# A nanobody against a Ubiquitin Mut7-C domain-containing protein

The nanobody covers a patch of strands and adjoining loops, including the C-terminal tail, on a Ubiquitin Mut7-C domain-containing protein from Betaproteobacteria.

Target sequence: MRTVPTASPVPPDPAPGQVAHITLKLMATLTDYLPPPRQGHQIGLDLPAGTTIQDVVERFRLPWQLVHLVLVDGVYIYPDQRDIRALRDGETLAIWPPVAGG

Starting nanobody: EVQLLESGGGEVQPGGSLRLSCAASGFTYSNSIDSWYRQAPGKQREWVSTIDFEGDTDYAESVKGRFTISRDNAKNTLYLQMSSLRAEDTAVYYCAKLVLVLRGGDLGPVGQYWGQGTLVTVKP

Modelled complex:
Amino acid sequence: MRTVPTASPVPPDPAPGQVAHITLKLMATLTDYLPPPRQGHQIGLDLPAGTTIQDVVERFRLPWQLVHLVLVDGVYIYPDQRDIRALRDGETLAIWPPVAGG
Amino acid sequence: EVQLLESGGGEVQPGGSLRLSCAASGFTYSNSIDSWYRQAPGKQREWVSTIDFEGDTDYAESVKGRFTISRDNAKNTLYLQMSSLRAEDTAVYYCAKLVLVLRGGDLGPVGQYWGQGTLVTVKP
């Protein structure tokens, strides 16, 4: 049986009261939800320890219909993990909206 | 199942160029989000570049302007053209493919697949 490749090594969660600095990328039509200053479709964020992907979605008021493909450091995060997956220092969170297939 | 094989790594002088390839086999789906990552000895794997299903590209700040990601759908191959290489670019480079299929009118994930890596060494 062939195993699925292991996900990228995961940094430790920030200690309570600490800040995790992440990169947020909002792709396609989601880019319009990034406030200035931004670099194209991304910004840097400082997040309190324990902040989850879902917390970020809510902070930026992303419509739930547009939060479709979610990657952290390139690893796909299933919907049922997004409200418990805390973001860690140095991670990149990328989100794409639904798109019609070719 | 989908298999990815990287090639094109090797030793190069500073300022040199290399082109990495990632050939996919066992693959019958036409839509994906494809990425390159790298891992230097003793460091965490870091994202390098992504090309999505619409062809939009993005790059880590450390490689922007020096690396170009591209994809040849006819050959089922992802590329990373690297130029102006520096010692800090020394790493094992991995490709990754998030495979998407049409479900209910929208593209949805099937699975994410990784290659074994190819070593790039930029001599001091």
């Amino acid at each position: 049986m062939r195993t699925v490749p292991t996900a990228s090594p995961v940094p430790p969660d920030p200690a309570p009261g600490q800040v995790a600095h992440i990169t947020l990328k909002l792709m396609a039509t989601l880019t319009d939800y990034l406030p200035p200053p931004r670099q194209g479709h991304q910004i840097g964020l400082d997040l309190p320890a324990g902040t989850t992907i879902q917390d970020v979605v809510e902070r930026f008021r992303l419509p739930w219909q547009l939060v479709h493909l979610v990657l952290v450091d390139g690893v796909y995060i299933y919907p049922d993990q997004r409200d418990i997956r805390a973001l860690r220092d140095g991670e990149t969170l990328a989100i794409w909206p639904p798109v019609a297939g070719g | 199942e989908v298999q990815l094989l990287e090639s094109g790594g090797g030793e190069v002088q500073p300022g040199g160029s290399l082109r990495l390839s990632c050939a996919a086999s066992g693959f019958t789906y036409s839509n994906s989000i494809d990425s390159w990552y790298r891992q230097a000895p003793g460091k965490q794997r870091e994202w390098v570049s992504t090309i999505d299903f619409e062809g939009d590209t993005d790059y880590a700040e450390s490689v922007k302007g020096r690396f170009t990601i591209s994809r040849d759908n006819a050959k089922n191959t992802l590329y990373l053209q690297m130029s102006s290489l520096r010692a800090e670019d020394t790493a094992v480079y991995y490709c990754a493919k998030l495979v998407l299929v049409l479900r209910g009118g929208d593209l949805g994930p099937v699975g994410q697949y990784w290659g074994q890596g190819t070593l790039v060494t930029v001599k001091p």

The target's Leu69, Leu71 and Trp96 form a hydrophobic centre, bordered by its Lys25, its Asp73 to Tyr76 loop and its Pro98 to Gly102 tail. At the start, the binder's CDR1 and CDR2 meet target Trp96, while CDR3 reaches both loop and tail. Numbering is sequential along each chain and follows no antibody scheme. All structures and effects described here come from computation, not from experiment.

1. The change p.Asp106Tyr is expected to enhance affinity greatly over the starting design. In CDR3, the aspartate rests against target Pro98, whereas tyrosine covers both Pro98 and Val99, and binder Pro109 gains contact with target Leu69. An aromatic ring probably suits this nonpolar stretch of tail better than a carboxylate does. Tyr106 is carried forward.

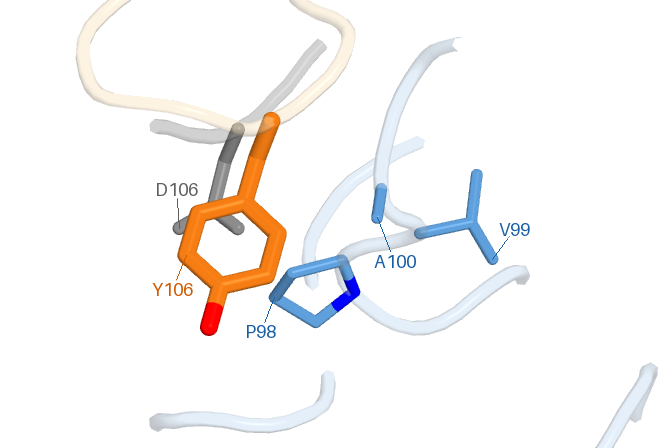
Close-up of p.Asp106Tyr, with the old side chain gray, the new one orange and target Pro98, Val99 and Ala100 blue. In every panel, a dashed line is a polar contact in that particular model; a bond that most other predictions lack is treated as absent in the text.

2. Against the best design so far, p.Phe53Val + p.Leu107Val is expected to reduce affinity sharply. Phe53 in CDR2 lies against target Trp96 and Val99, while Leu107 in CDR3 touches target Val99 and Gly101 and hydrogen-bonds through its backbone to His68 and Val99. The variant cannot be placed reliably on the target. Smaller side chains may leave gaps, but this pair does not separate their effects.

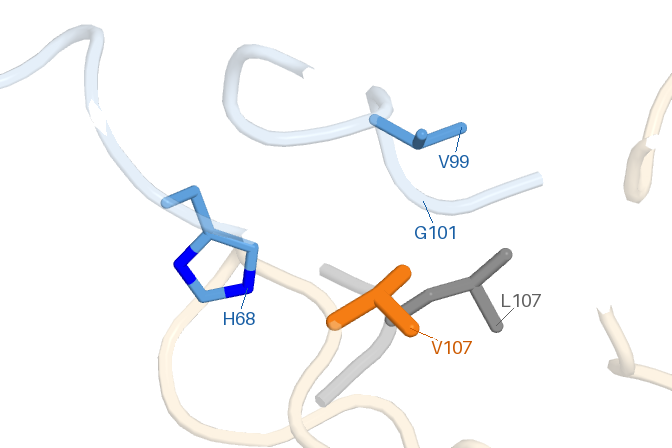
The p.Leu107Val change beside target His68, Val99 and Gly101.

3. In CDR1, p.Ile33Phe is expected to reduce affinity. Phenylalanine keeps the isoleucine's contacts with target Leu71 and Trp96 and adds Leu69. However, binder Asp52 loses its hydrogen bond to target Trp96, and binder Pro109 comes off target Leu69. The larger ring seems to gain its packing at its neighbours' expense.

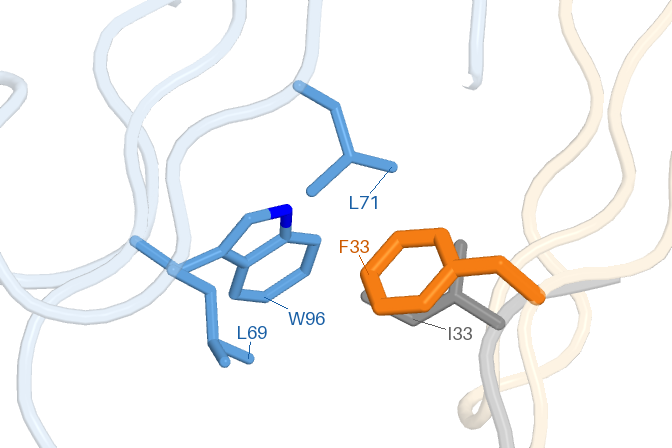
The p.Ile33Phe change among target Leu69, Leu71 and Trp96.

4. A large reduction in affinity is expected from p.Thr50His. This CDR2 threonine only grazes target Gly74, whereas histidine reaches target Trp96. A bulky polar ring may fit poorly beside the hydrophobic centre, though the contacts alone do not explain the loss.

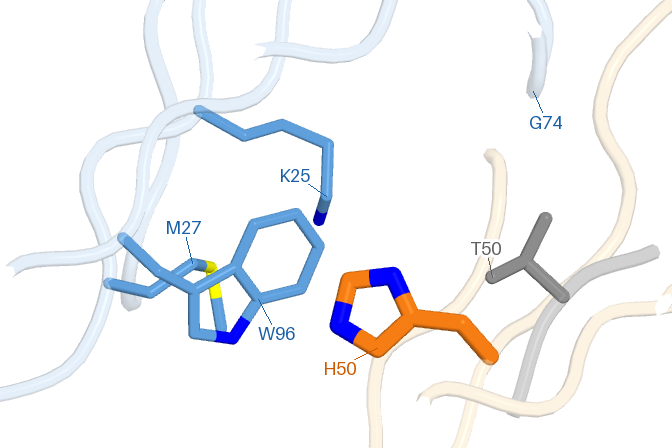
The p.Thr50His change with target Lys25, Met27, Gly74 and Trp96.

5. The CDR2 variant p.Asp58Tyr is expected to reduce affinity strongly. Tyrosine still leans on target Lys25 but cannot keep the aspartate's salt bridge to it. The nanobody shifts, and its Ile33 and Asp52 lose their packing and hydrogen bond, respectively, with target Trp96. The ring's bulk may therefore matter as much as the missing charge.

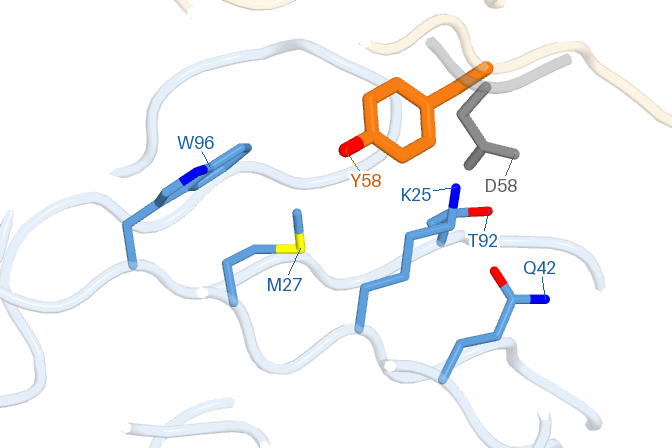
The p.Asp58Tyr change near target Lys25, Met27 and Trp96.

6. With p.Leu107Phe, reduced affinity is expected. Phenylalanine preserves the backbone hydrogen bonds to target His68 and Val99 and the packing against Val99 and Gly101, and binder Gly105 and Tyr106 even add contacts with the tail. Nothing in these contacts accounts for the decline, so a poorer fit of the ring is only a guess.

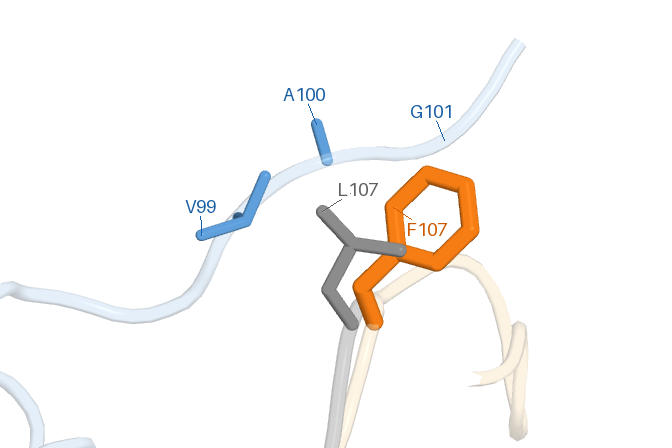
The p.Leu107Phe change alongside target Val99, Ala100 and Gly101.

7. At the same position, p.Leu107Ser is expected to reduce affinity severely. No dependable model of the complex emerges. Serine could in principle make the same backbone bonds, which suggests that the leucine side chain, lying on target Val99 and Gly101, helps hold this part of CDR3 in place.

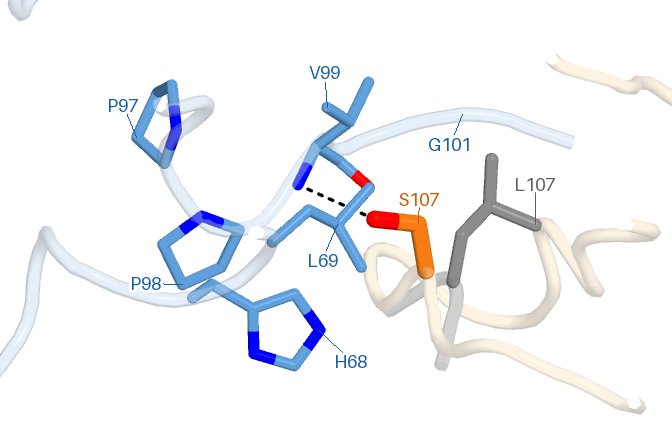
The p.Leu107Ser change with target His68, Leu69, Val99 and Gly101.

8. Further along CDR3, p.Gln112Trp is expected to reduce affinity greatly. Glutamine hydrogen-bonds to the backbone of target Gly74 and Tyr76, but with tryptophan the binding arrangement becomes uncertain. The rigid indole may be too large to lie against this loop.

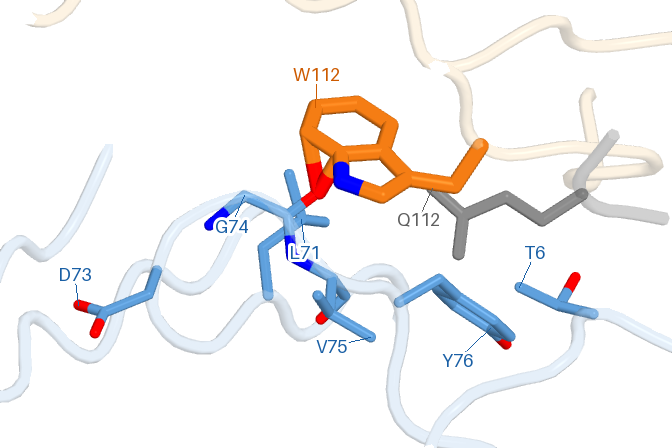
The p.Gln112Trp change beside the target loop from Asp73 to Tyr76.

9. Together, p.Asp58Thr + p.Gln112Met are expected to enhance affinity. Thr58 hydrogen-bonds to target Lys25 and lies against it, while binder Asp56 takes over the salt bridge and touches target Met27. Met112 exchanges the glutamine's hydrogen bonds for nonpolar contact with target Val75. Elsewhere, binder Trp47 meets target Thr92, and binder Leu107 stops packing against target Val99. The lysine thus keeps an acidic partner, and flexible methionine plausibly fits where tryptophan does not, but neither change can be credited alone. Both are carried forward.

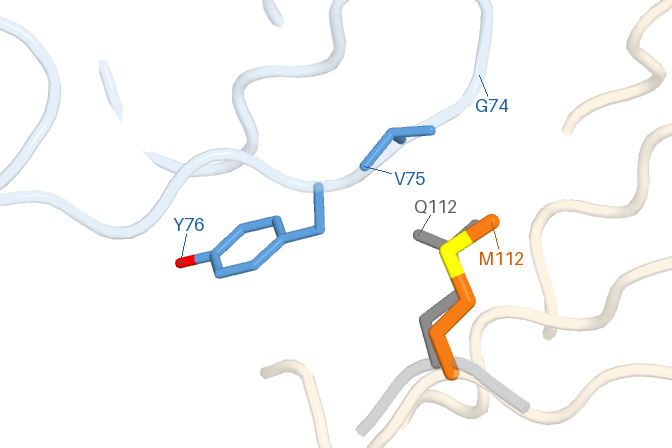
The p.Gln112Met change with target Gly74, Val75 and Tyr76.

10. On this new background, p.Asp56Trp is expected to reduce affinity sharply. The tryptophan in CDR2 keeps contact with target Met27 and adds His41, but the salt bridge to target Lys25 is gone. Extra packing apparently cannot replace the charge pair.

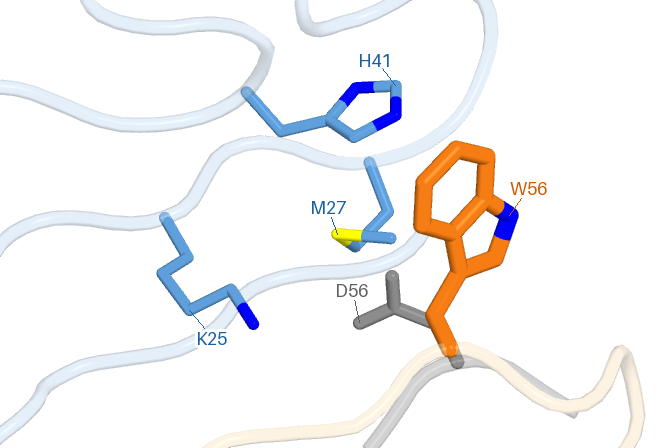
The p.Asp56Trp change near target Lys25, Met27 and His41.

11. The reversion p.Tyr106Asp is expected to leave affinity about the same. Aspartate retains target Pro98 and gives up Val99, which binder Leu107 now covers again. That compensation may be why tyrosine matters less here than in the first variant, a reminder that a residue's value depends on its background. The best design so far keeps Tyr106.

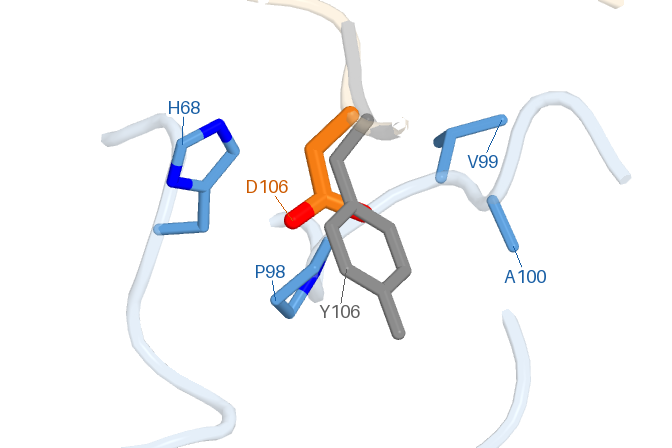
The p.Tyr106Asp change with target His68, Pro98, Val99 and Ala100.

12. Made alone, p.Leu107Val is expected to reduce affinity greatly. Leucine here touches target Gly101 and makes its usual backbone bonds, whereas the valine variant has no trustworthy placement. A shorter, beta-branched side chain probably cannot seat against the tail. This change could by itself explain the second variant, leaving the effect of p.Phe53Val unknown.

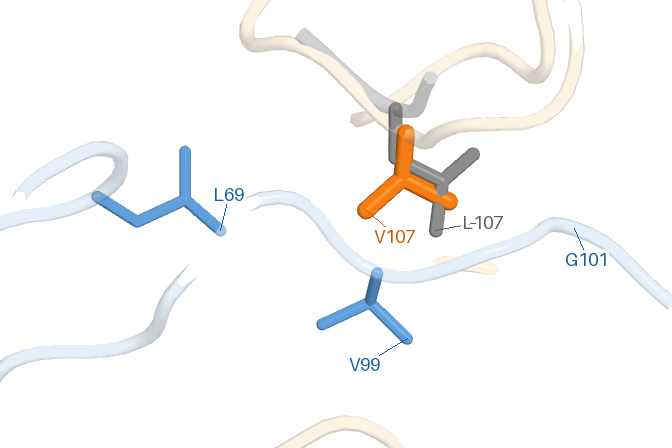
The p.Leu107Val change near target Leu69, Val99 and Gly101.

13. Back in CDR2, p.Asp56Tyr is expected to reduce affinity strongly. Like tryptophan, tyrosine lies against target Met27 and His41 and forfeits the salt bridge to Lys25. Its neutral hydroxyl appears to be no substitute for a carboxylate.

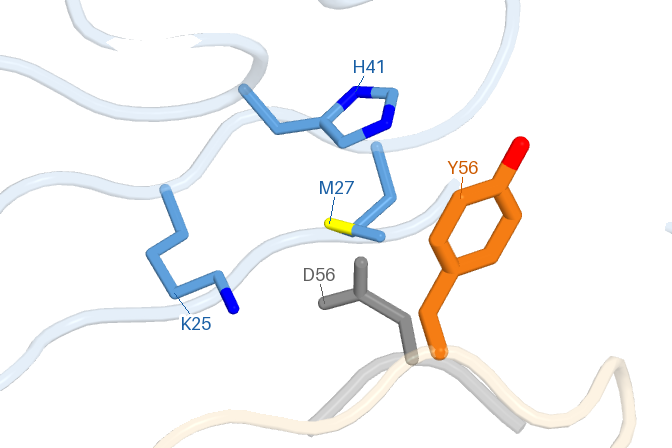
The p.Asp56Tyr change beside target Lys25, Met27 and His41.

14. Much reduced affinity is expected with p.Asp56Leu. Leucine touches target His41 in place of Lys25 and Met27. Binder Thr57 and Thr58 also lose their hydrogen bonds to target Lys25, and binder Trp47 leaves target Thr92. All three replacements remove the negative charge and add bulk, so a compact acid seems to suit this site.

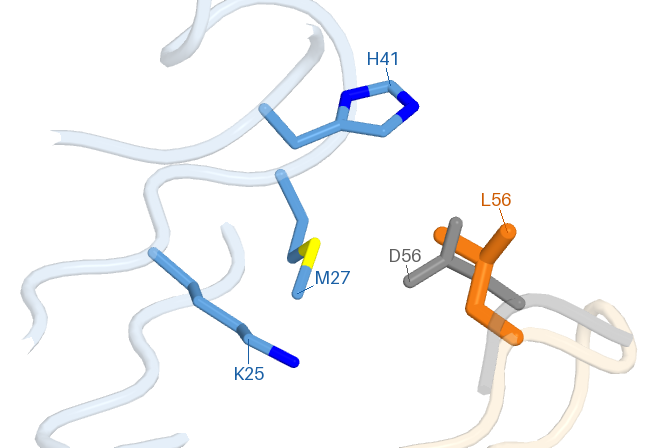
The p.Asp56Leu change with target Lys25, Met27 and His41.

15. In CDR3, p.Gly108Asn is expected to enhance affinity. Glycine hardly reaches target His68, while asparagine hydrogen-bonds to it, and binder Leu102 gains contact with target Ala100. A small polar side chain probably reinforces the hold that the neighbouring backbone already has on this histidine. Asn108 is carried forward.

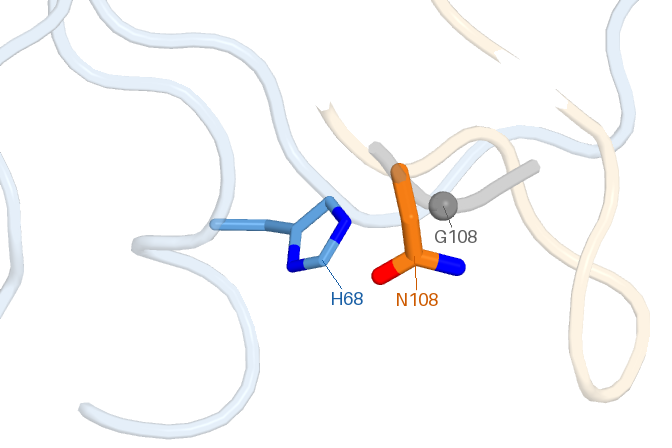
The p.Gly108Asn change next to target His68.

16. The pair p.Tyr106Gly + p.Leu107Pro is expected to reduce affinity severely. Gly106 loses the ring's packing against target Pro98 and Val99, though it takes over the backbone bond to Val99. Pro107, which has no amide hydrogen, keeps the bond to target His68 but lies against His68 and Leu69 instead of Ala100 and Gly101. Binder Phe53 and Leu102 lose their tail contacts too. Poorer packing along the tail is the likely cause, with each change's share unresolved.

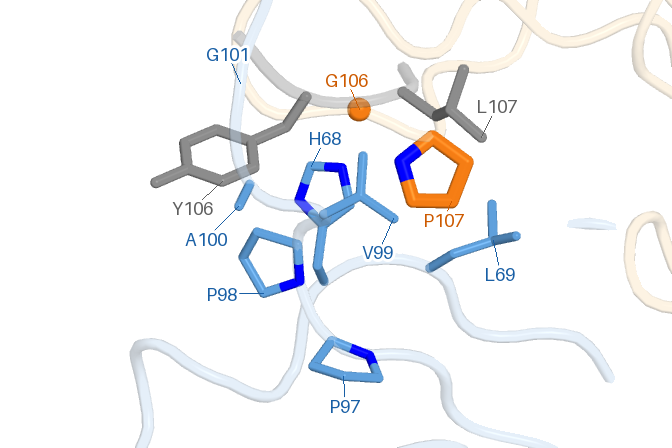
The p.Tyr106Gly + p.Leu107Pro changes with target His68, Leu69 and Pro97 to Gly101.

17. Affinity is expected to be essentially unchanged by p.Tyr113Phe. Neither ring at this CDR3 position makes a lasting contact with the target, so the hydroxyl presumably contributes little. Tyr113 stays.

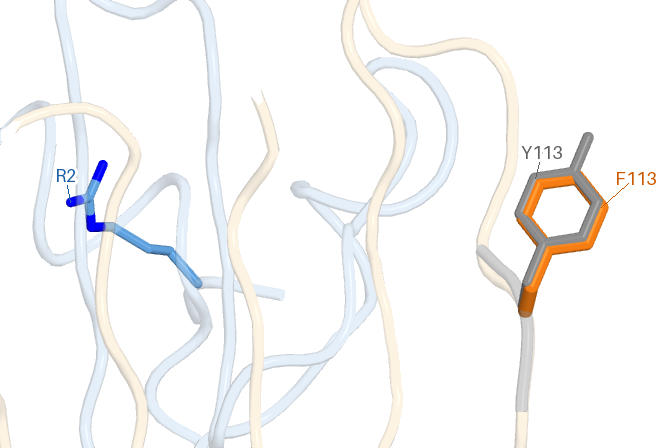
The p.Tyr113Phe change shown with target Arg2.

The best design overall is variant 15, which carries p.Asp58Thr + p.Asp106Tyr + p.Gly108Asn + p.Gln112Met. Its interface is modelled with confidence, and its predicted affinity is far above that of the starting nanobody.

Final nanobody: EVQLLESGGGEVQPGGSLRLSCAASGFTYSNSIDSWYRQAPGKQREWVSTIDFEGDTTYAESVKGRFTISRDNAKNTLYLQMSSLRAEDTAVYYCAKLVLVLRGGYLNPVGMYWGQGTLVTVKP

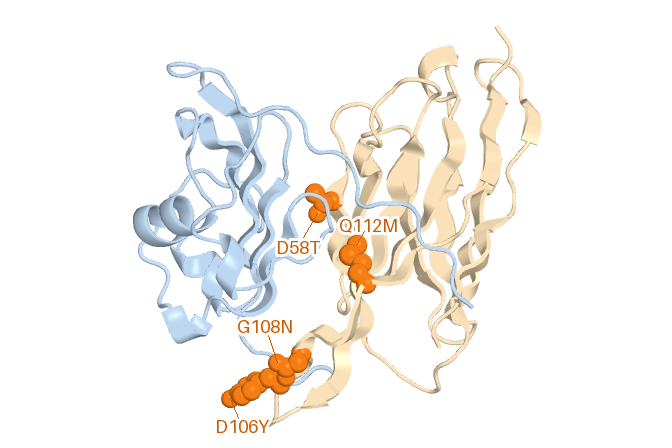
The whole final complex, with the target pale blue, the binder pale orange and the side chains that differ from the start as orange spheres.

The predictions favor a binder that covers the target's hydrophobic centre while holding both its tail and its Lys25. At the tail, they favor leucine at binder position 107, with backbone bonds to target His68 and Val99, and a small hydrogen-bonding neighbour, Asn108. Binder Tyr106 adds packing, although its benefit depends on the background. Around target Lys25, they favor compact polar side chains on the binder, with Asp56 supplying the charge and Thr58 a hydrogen bond. That threonine is supported only together with binder Met112, which lies on target Val75. Over the centre, binder Ile33, Phe53, Leu98, Leu100 and Pro109 provide nonpolar cover, and binder Asp52 hydrogen-bonds to target Trp96.

The predictions argue against introducing rings at binder positions 33, 50, 56, 58 and 112, leaving target Lys25 without an acidic partner, and either shrinking or enlarging binder Leu107. On this surface, they favor side chains matched in size and polarity over those that merely touch more of the target.